The target is a flavodoxin-like protein from Thermotogaceae, and the sequence shown may be one domain of it. Proteins of this family typically fold as a sheet flanked by helices, and many hold a flavin cofactor. Everything below, the structures as well as the effects on binding, is computed; none of it has been measured.

Target sequence: MKVLVAYDTYTGTTEKCAKILAEKFKEARIINLAKGYGVVLNEYDCVVVGSYVHAGKISKRVKKFCEKNIENLRGKKIGIFLCMLGEEKDFEEYVSRNFSSQFLDLVKAKDYFGGELNYERMNFVFRFILKLIVKNTKPKLGVREEKIENFAKQLMD

The site centers on a greasy helical stretch of the target, F124 to I133, interrupted by two positive charges, R127 and K131. The loop residues M122 and N123 lead into it. Beside it lies a second patch, H54 to K57, with K60 just beyond.

The binder is a 92-residue helical miniprotein. Its helix 1 runs along target N123, F124, V125 and F126 and reaches the second patch with its acidic start. Helix 2 and the loop before it cover target F124, V125, F128 and K131. Helix 5 lies over target F126, I129, L130 and I133, and its end meets H54 and A55.

Starting binder sequence: DDDDDDDDLEATFDAYKLAANAYEEEYGEYDDDEVDDEILEDILEFIVIYLANEKVVDYLIEEKGYSEETVERAIEDARDGDMAEIIFEFLQ

The predicted pose of the binder on its target:
Amino acid sequence: MKVLVAYDTYTGTTEKCAKILAEKFKEARIINLAKGYGVVLNEYDCVVVGSYVHAGKISKRVKKFCEKNIENLRGKKIGIFLCMLGEEKDFEEYVSRNFSSQFLDLVKAKDYFGGELNYERMNFVFRFILKLIVKNTKPKLGVREEKIENFAKQLMD
Amino acid sequence: DDDDDDDDLEATFDAYKLAANAYEEEYGEYDDDEVDDEILEDILEFIVIYLANEKVVDYLIEEKGYSEETVERAIEDARDGDMAEIIFEFLQ
Repeated sequence: MKVLVAYDTYTGTTEKCAKILAEKFKEARIINLAKGYGVVLNEYDCVVVGSYVHAGKISKRVKKFCEKNIENLRGKKIGIFLCMLGEEKDFEEYVSRNFSSQFLDLVKAKDYFGGELNYERMNFVFRFILKLIVKNTKPKLGVREEKIENFAKQLMD
Repeated sequence: DDDDDDDDLEATFDAYKLAANAYEEEYGEYDDDEVDDEILEDILEFIVIYLANEKVVDYLIEEKGYSEETVERAIEDARDGDMAEIIFEFLQ
């Protein structure tokens, strides 16, 4: 199975997840949608799209990729993953808000891989404030590698 | 529409980001260990005052492309709201 992982990333978490996911397949290629792409989708049996989430919205580049290529994606194994801080209820809401029902009808596997707060890329005010929130609320942070492995297995079945 | 509500939160986040960057440009940054309650209060006071600056409105319209109505609501939400909750909500 020849796999394409197409992603857009904000602070690097989605890129990290895309690389980990690609390692689960015998033959996979990763493309960053922000860096332009000249990919022929017909070469791939499986296409995975990955995005960050901000204010309940996925990357516009990911959304446009799905819309522009929906006809070329028919008949392939399709996966969606989101990198986000929330849990299953949030994930289900974000998927329904951000992807058309036409596209979702094609999807074989969808999941969220967790989120990170990349403090070194933040203004110190945001970093300090977010560290206080994390201390008080104790959200589940970090990439959820077990979810990545299960997602890959779903696509291989 | 749900998309309009999401624009308000994004614009509010962008306003905070601009104000926080302006603070850092003016006063420099602190290490996390250096920030106590007194310093935090000074930062938050600066941000509230800075949000009234026309530069914030101009930035949100000209650089970020928000409508005037979105900018007006976003600045009001930024000034009246809990900065920590808003930043965390946006990043989820």

## Design 1: E29→F/M83→Y

E29 sits in the loop after helix 1, against target F124. M83, on helix 5, fills space beside target F126 and I129. Both are replaced by aromatic residues.

The pair is disfavored by the calculation, and the working design stays as it is. The model does not settle on a reliable binding pose, so there are no new contacts to interpret and no way to divide the blame between the two substitutions.

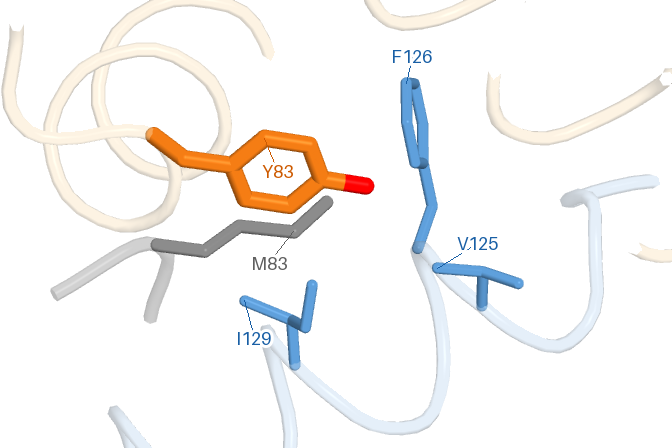
Close-up of M83→Y with target V125, F126 and I129; the old side chain is gray, the new one orange and the target blue. Dashes in these pictures mark polar contacts in a single prediction; only those that persist from model to model count as bonds in the text.

## Design 2: F13→Y

F13 lies on helix 1 with its ring against target F126. The substitution keeps the ring and adds a hydroxyl.

Predicted affinity is higher, and Y13 enters the working design. The contact with target F126 remains. Tyrosine probably suits this spot because it keeps the aromatic surface while tolerating a more polar setting, though the contacts show no new partner for the hydroxyl.

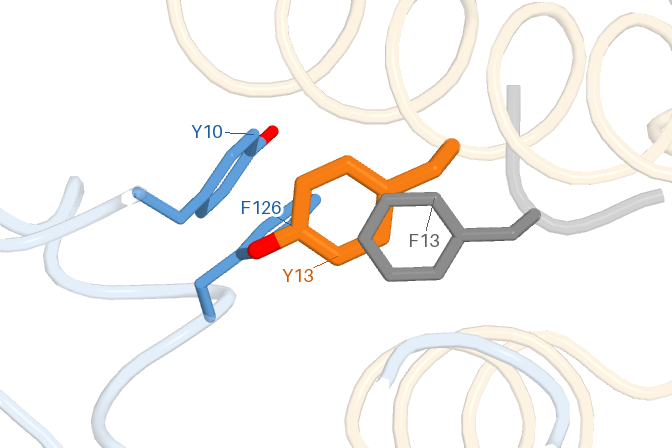
Close-up of F13→Y with target Y10 and F126.

## Design 3: D6→A

D6, near the start of helix 1, rests against target K57. Alanine removes its charge and most of its side chain.

The calculation favors this substitution, so A6 joins Y13 in the working design. A6 still touches target K57. Losing an acid beside a lysine would often be expected to hurt, and the contacts do not explain why it helps here.

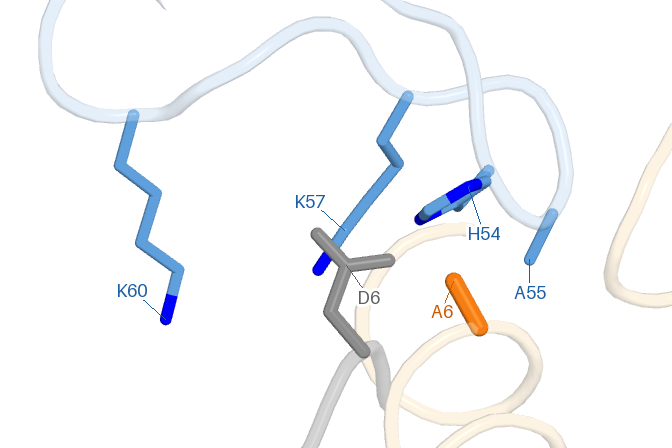
Close-up of D6→A with target H54, A55, K57 and K60.

## Design 4: A84→P

A84 is a small residue on helix 5, in contact with target I133. Proline takes its place.

This is predicted to destabilize the complex strongly, and A84 stays. P84 touches target I129 instead of I133. Elsewhere, D7 loses its salt bridge with target K57, and F90 exchanges its contacts with target A55, including a backbone hydrogen bond, for target Y10. Proline fits poorly inside a helix, so a disturbed helix 5 is the likely cause.

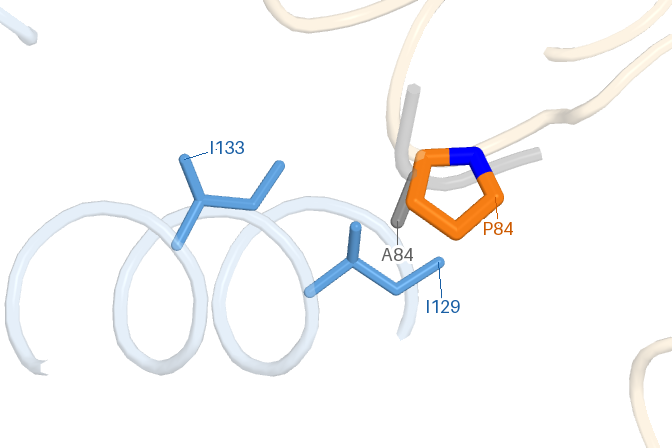
Close-up of A84→P with target I129 and I133.

## Design 5: Y13→F

Y13 has its ring against target F126. This substitution removes the hydroxyl and restores the starting residue, now alongside A6.

Predicted affinity is lower, and Y13 is kept. F13 makes the same contact with target F126, so the ring alone does not account for the difference. The likely contributor is the polar hydroxyl, although no hydrogen bond to the target is seen.

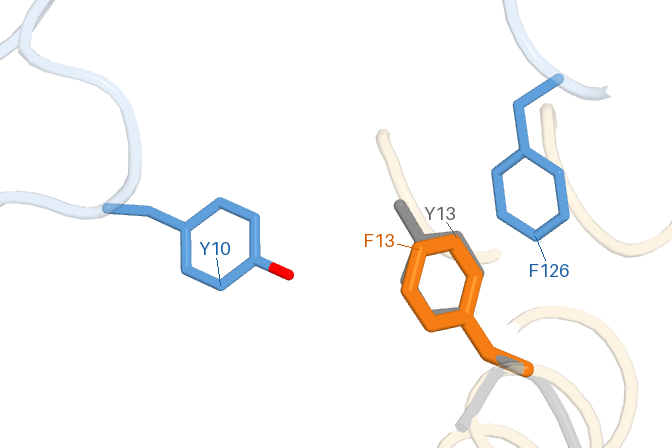
Close-up of Y13→F with target Y10 and F126.

## Design 6: M83→F/I87→L

M83 touches target F126 and I129; I87, one turn further along helix 5, touches target F126 and L130. Both substitutions keep the side chains hydrophobic but change their shape.

The calculation disfavors the pair by a wide margin, and neither change is carried forward. Yet F83 reaches target V125 and F126, while L87 meets F126, I129 and L130. The contacts look ample and do not explain the loss; a poorer fit of the new shapes is possible.

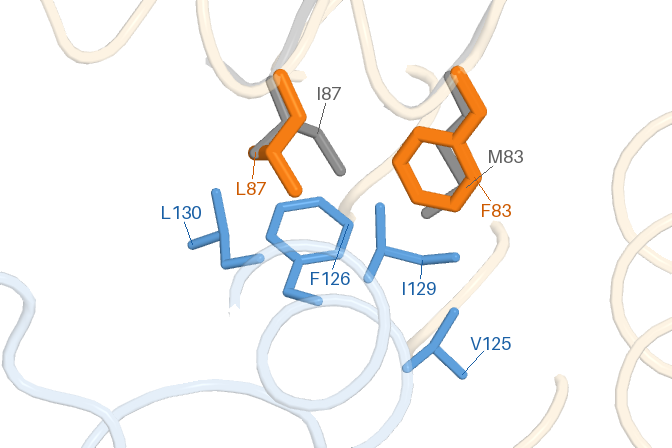
Close-up of M83→F/I87→L with target V125, F126, I129 and L130.

## Design 7: D32→I

D32, in the loop before helix 2, forms salt bridges with target R127 and K131. Isoleucine is similar in bulk but has no charge.

The substitution is predicted to destabilize the complex, so D32 remains. I32 lies against target F128 and K131, and the salt bridges are gone. Nearby, A20 and E24 lose hydrogen bonds to target N123, while E24 finds the backbone of target F124. The simplest reading is that greasy contact does not repay the lost charge pairing.

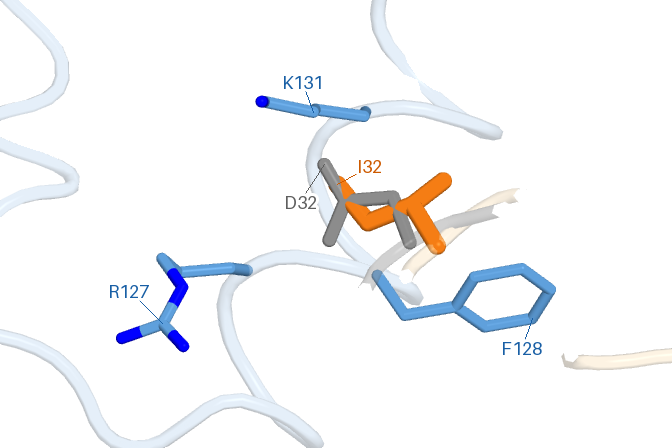
Close-up of D32→I with target R127, F128 and K131.

## Design 8: D7→M/V35→R

D7, on helix 1, forms a salt bridge with target K57. V35, in the loop before helix 2, sits against target F128. One substitution removes a negative charge; the other turns a small hydrophobic residue into a long positive one.

Predicted affinity is lower, and both original residues stay. Neither M7 nor R35 holds a lasting contact with the target. D3 takes over the salt bridge with target K57, which may soften the loss of D7. The missing hydrophobic contact at 35 could matter too, but the pair cannot be separated.

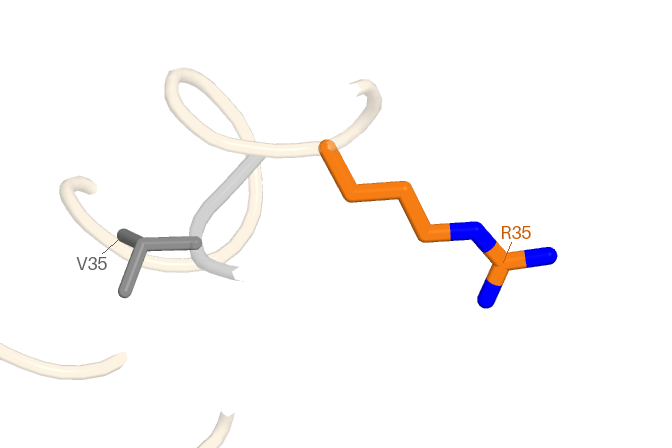
Close-up of V35→R, with the old binder laid onto the new pose; no target residue is close enough to be drawn.

## Design 9: A20→L

A20 lies at the heart of helix 1, against target V125 and F126, and its backbone hydrogen-bonds to target N123. Leucine is much larger.

The calculation disfavors the change, and A20 is retained. L20 keeps all of those contacts, and Q92 gains backbone hydrogen bonds with target A55 and G56. However, M83 no longer reaches target F126. Leucine's extra bulk probably crowds a close helix-to-target contact.

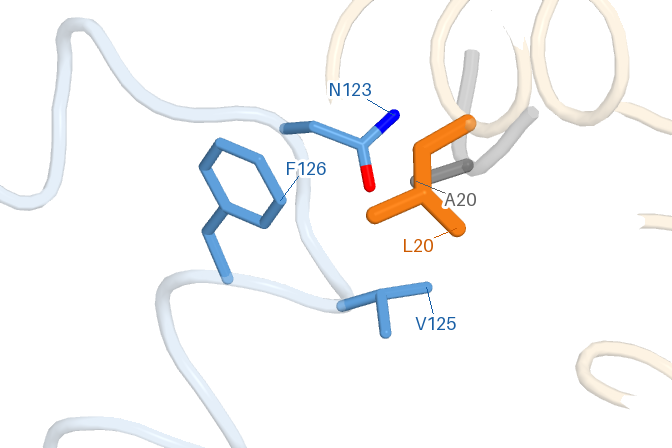
Close-up of A20→L with target N123, V125 and F126.

## Design 10: Y30→W/I47→M

Y30, in the loop after helix 1, lies against target F124. I47, on helix 2, only grazes target V125. The first substitution enlarges an aromatic ring; the second swaps a branched side chain for a flexible one.

The pair is predicted to destabilize the complex, and the working design is unchanged. W30 and M47 touch the same target residues as before, while D32 loses some of its contact with target K131. Nothing here identifies which substitution does the harm.

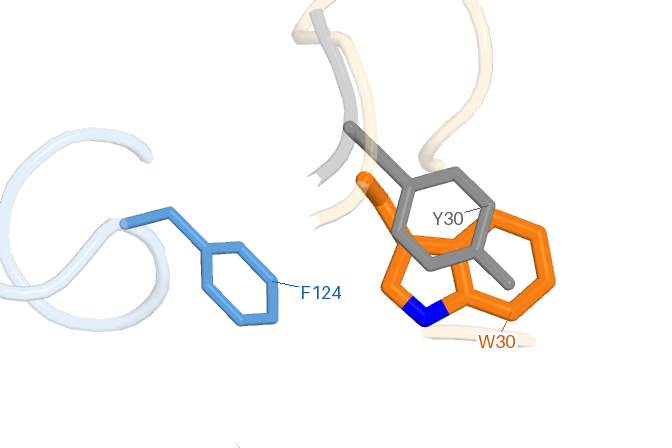
Close-up of Y30→W with target F124.

## Design 11: E89→S

E89, near the end of helix 5, has only slight contact with target A55. Serine is shorter and uncharged.

Predicted affinity is lower, so E89 stays. This happens even though S89 meets target H54 and hydrogen-bonds to the backbone of A55. F90 loses its own backbone hydrogen bond with A55, and the acidic start of helix 1 rearranges its pairings with target lysines. The local gain is perhaps offset by these shifts.

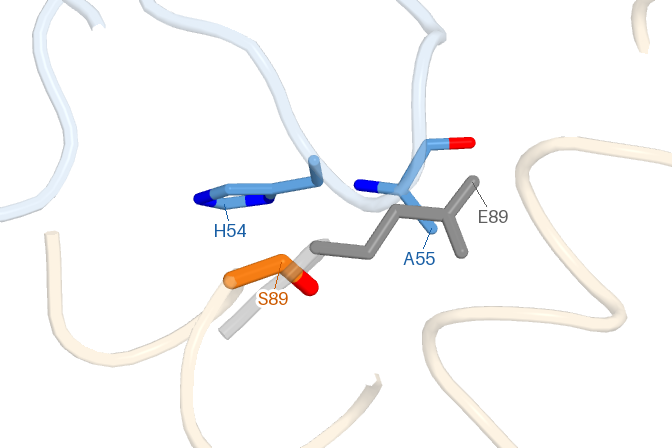
Close-up of E89→S with target H54 and A55, the old binder laid onto the new pose.

## Design 12: I47→F

I47 makes marginal contact with target V125 from helix 2. Here it alone becomes phenylalanine.

The calculation disfavors this strongly, and I47 is kept. F47 gains no real hold on target V125. M83 loses target F126, and F90 loses its backbone hydrogen bond with A55. A bulky ring probably fits badly here and shifts its surroundings.

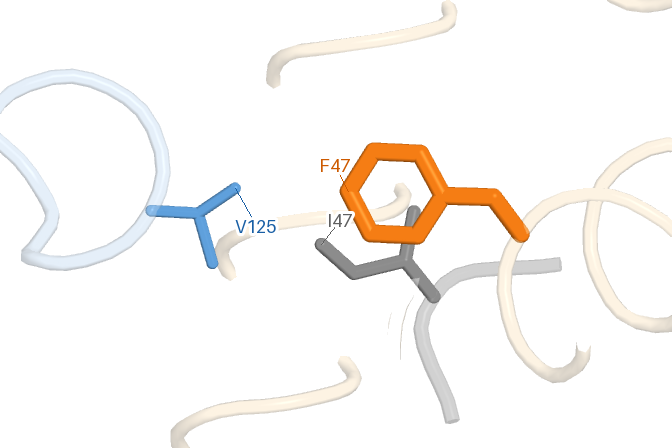
Close-up of I47→F with target V125.

## Design 13: K17→Y

K17, on helix 1, lays its side chain against target F126. Tyrosine replaces the positive charge with an aromatic ring and a hydroxyl.

The substitution is predicted to stabilize the complex, and Y17 joins Y13 and A6 in the working design. Y17 stays on target F126 and its side chain hydrogen-bonds to the backbone of N123. A20 and E24 give up their hydrogen bonds to N123, while Q92 gains backbone ones with target A55 and G56. A ring that can also hydrogen-bond plausibly suits this mixed surface better than lysine.

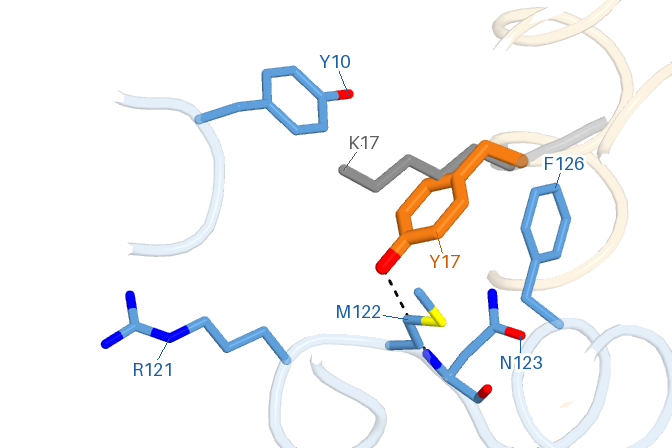
Close-up of K17→Y with target Y10, R121, M122, N123 and F126.

## Design 14: E89→K

E89 still has only slight contact with target A55. Lysine reverses its charge.

Predicted affinity is essentially unchanged, and E89 is kept. K89 touches A55 just as lightly, so charge at this position probably matters little.

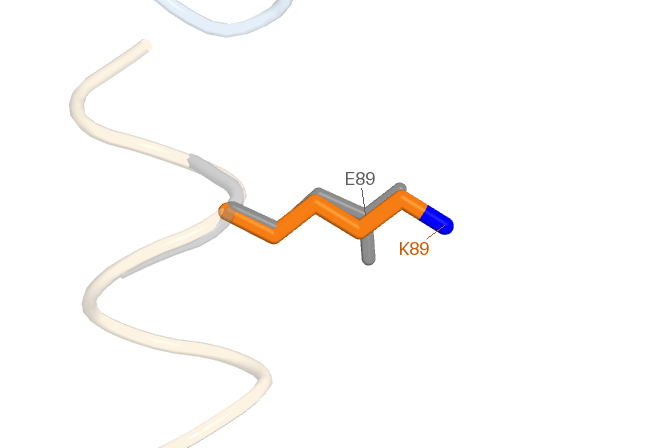
Close-up of E89→K; no target residue is close enough to be drawn.

## Design 15: Y13→F/I47→L

Y13 lies against target F126, and I47 grazes target V125. One substitution removes a hydroxyl; the other moves a branch point in a hydrophobic side chain.

The pair is strongly disfavored by the calculation, and both residues stay. F13 and L47 keep the old contacts, but Y17 loses its hydrogen bond to the backbone of target N123. E10 gains a salt bridge with target K57. Losing the hydroxyl at 13 was unfavorable before; how much L47 adds is unclear.

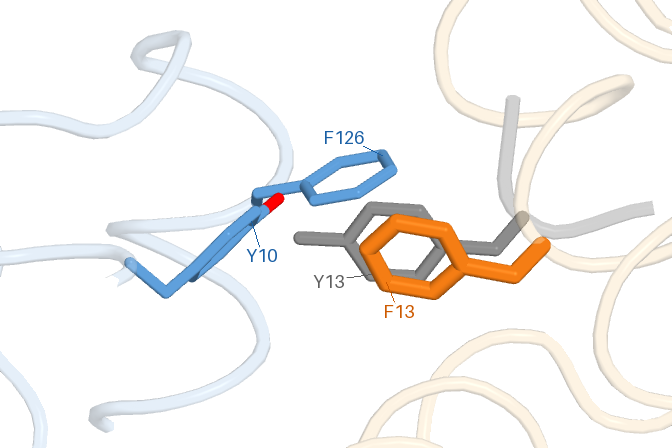
Close-up of Y13→F with target Y10 and F126.

## Design 16: L40→F/A84→I

L40, on helix 2, touches target F128. A84, on helix 5, touches target I133. Both substitutions enlarge a hydrophobic side chain.

Predicted affinity is higher, and both F40 and I84 enter the working design. F40 spans target F128 and I129; I84 spans I129 and I133. I87 moves from target L130 to I129, and L91 leaves L130. Fuller hydrophobic cover around I129 is a likely reason, with the credit shared between the two.

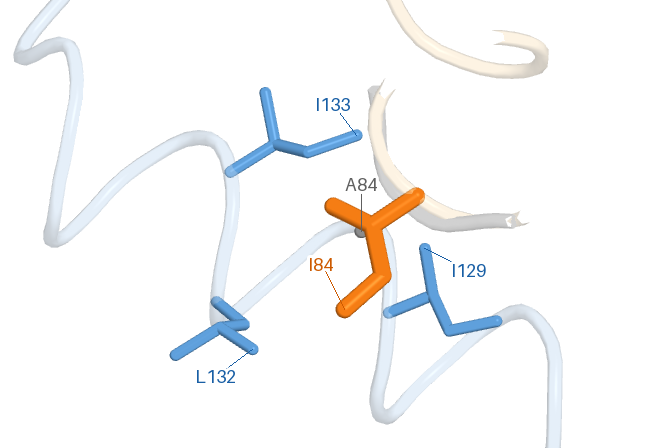
Close-up of A84→I with target I129, L132 and I133.

## Design 17: A20→G

A20 lies against target V125 and F126. Glycine removes its only side-chain carbon.

The calculation finds practically no difference, so A20 stays. G20 has only light contact with target N123 and V125. The backbone of Y17 gains a hydrogen bond to N123, and E24 trades its contact with the F124 side chain for a hydrogen bond to that residue's backbone. These gains may balance the lost contact.

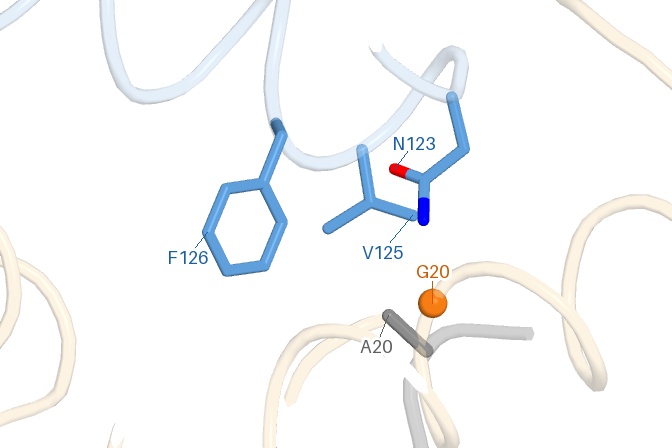
Close-up of A20→G with target N123, V125 and F126.

## The best design

The best design is the one carrying A6, Y13, Y17, F40 and I84. Its predicted affinity is far higher than that of the starting binder.

Final binder sequence: DDDDDADDLEATYDAYYLAANAYEEEYGEYDDDEVDDEIFEDILEFIVIYLANEKVVDYLIEEKGYSEETVERAIEDARDGDMIEIIFEFLQ

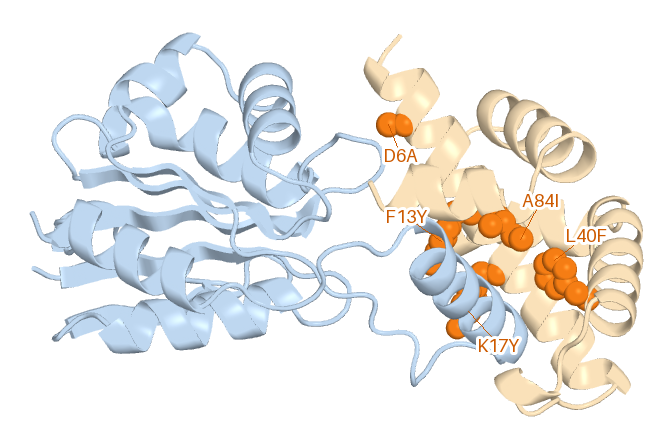
The whole final complex, with the target pale blue, the binder pale orange and the side chains that differ from the start shown as orange spheres.

## What this target wants from a binder

The predictions favor a broad hydrophobic face over target F124 to I133, with polar groups at its edges. On helix 1, they favor tyrosine at 13 over phenylalanine, and tyrosine at 17 over lysine. Position 20 wants a small residue: alanine and glycine come out alike, while leucine is worse.

On helices 2 and 5, larger hydrophobic residues at 40 and 84 are favored together, though their separate shares are unknown. Proline at 84 is best avoided. M83 and I47 look well left alone: aromatic replacements at 83 fare badly, but only in pairs, while at 47 phenylalanine fails by itself and methionine and leucine fail in company.

Charge matters by location. An acid at 32 suits target R127 and K131, and isoleucine cannot replace it. Near target K57 and K60, the acidic start of helix 1 offers several possible partners, and alanine at 6 is favored. At 89, glutamate and lysine are equivalent, but serine is disfavored despite its added contacts. More contacts alone, then, do not guarantee a better prediction; the side chain must also fit without disturbing its neighbors.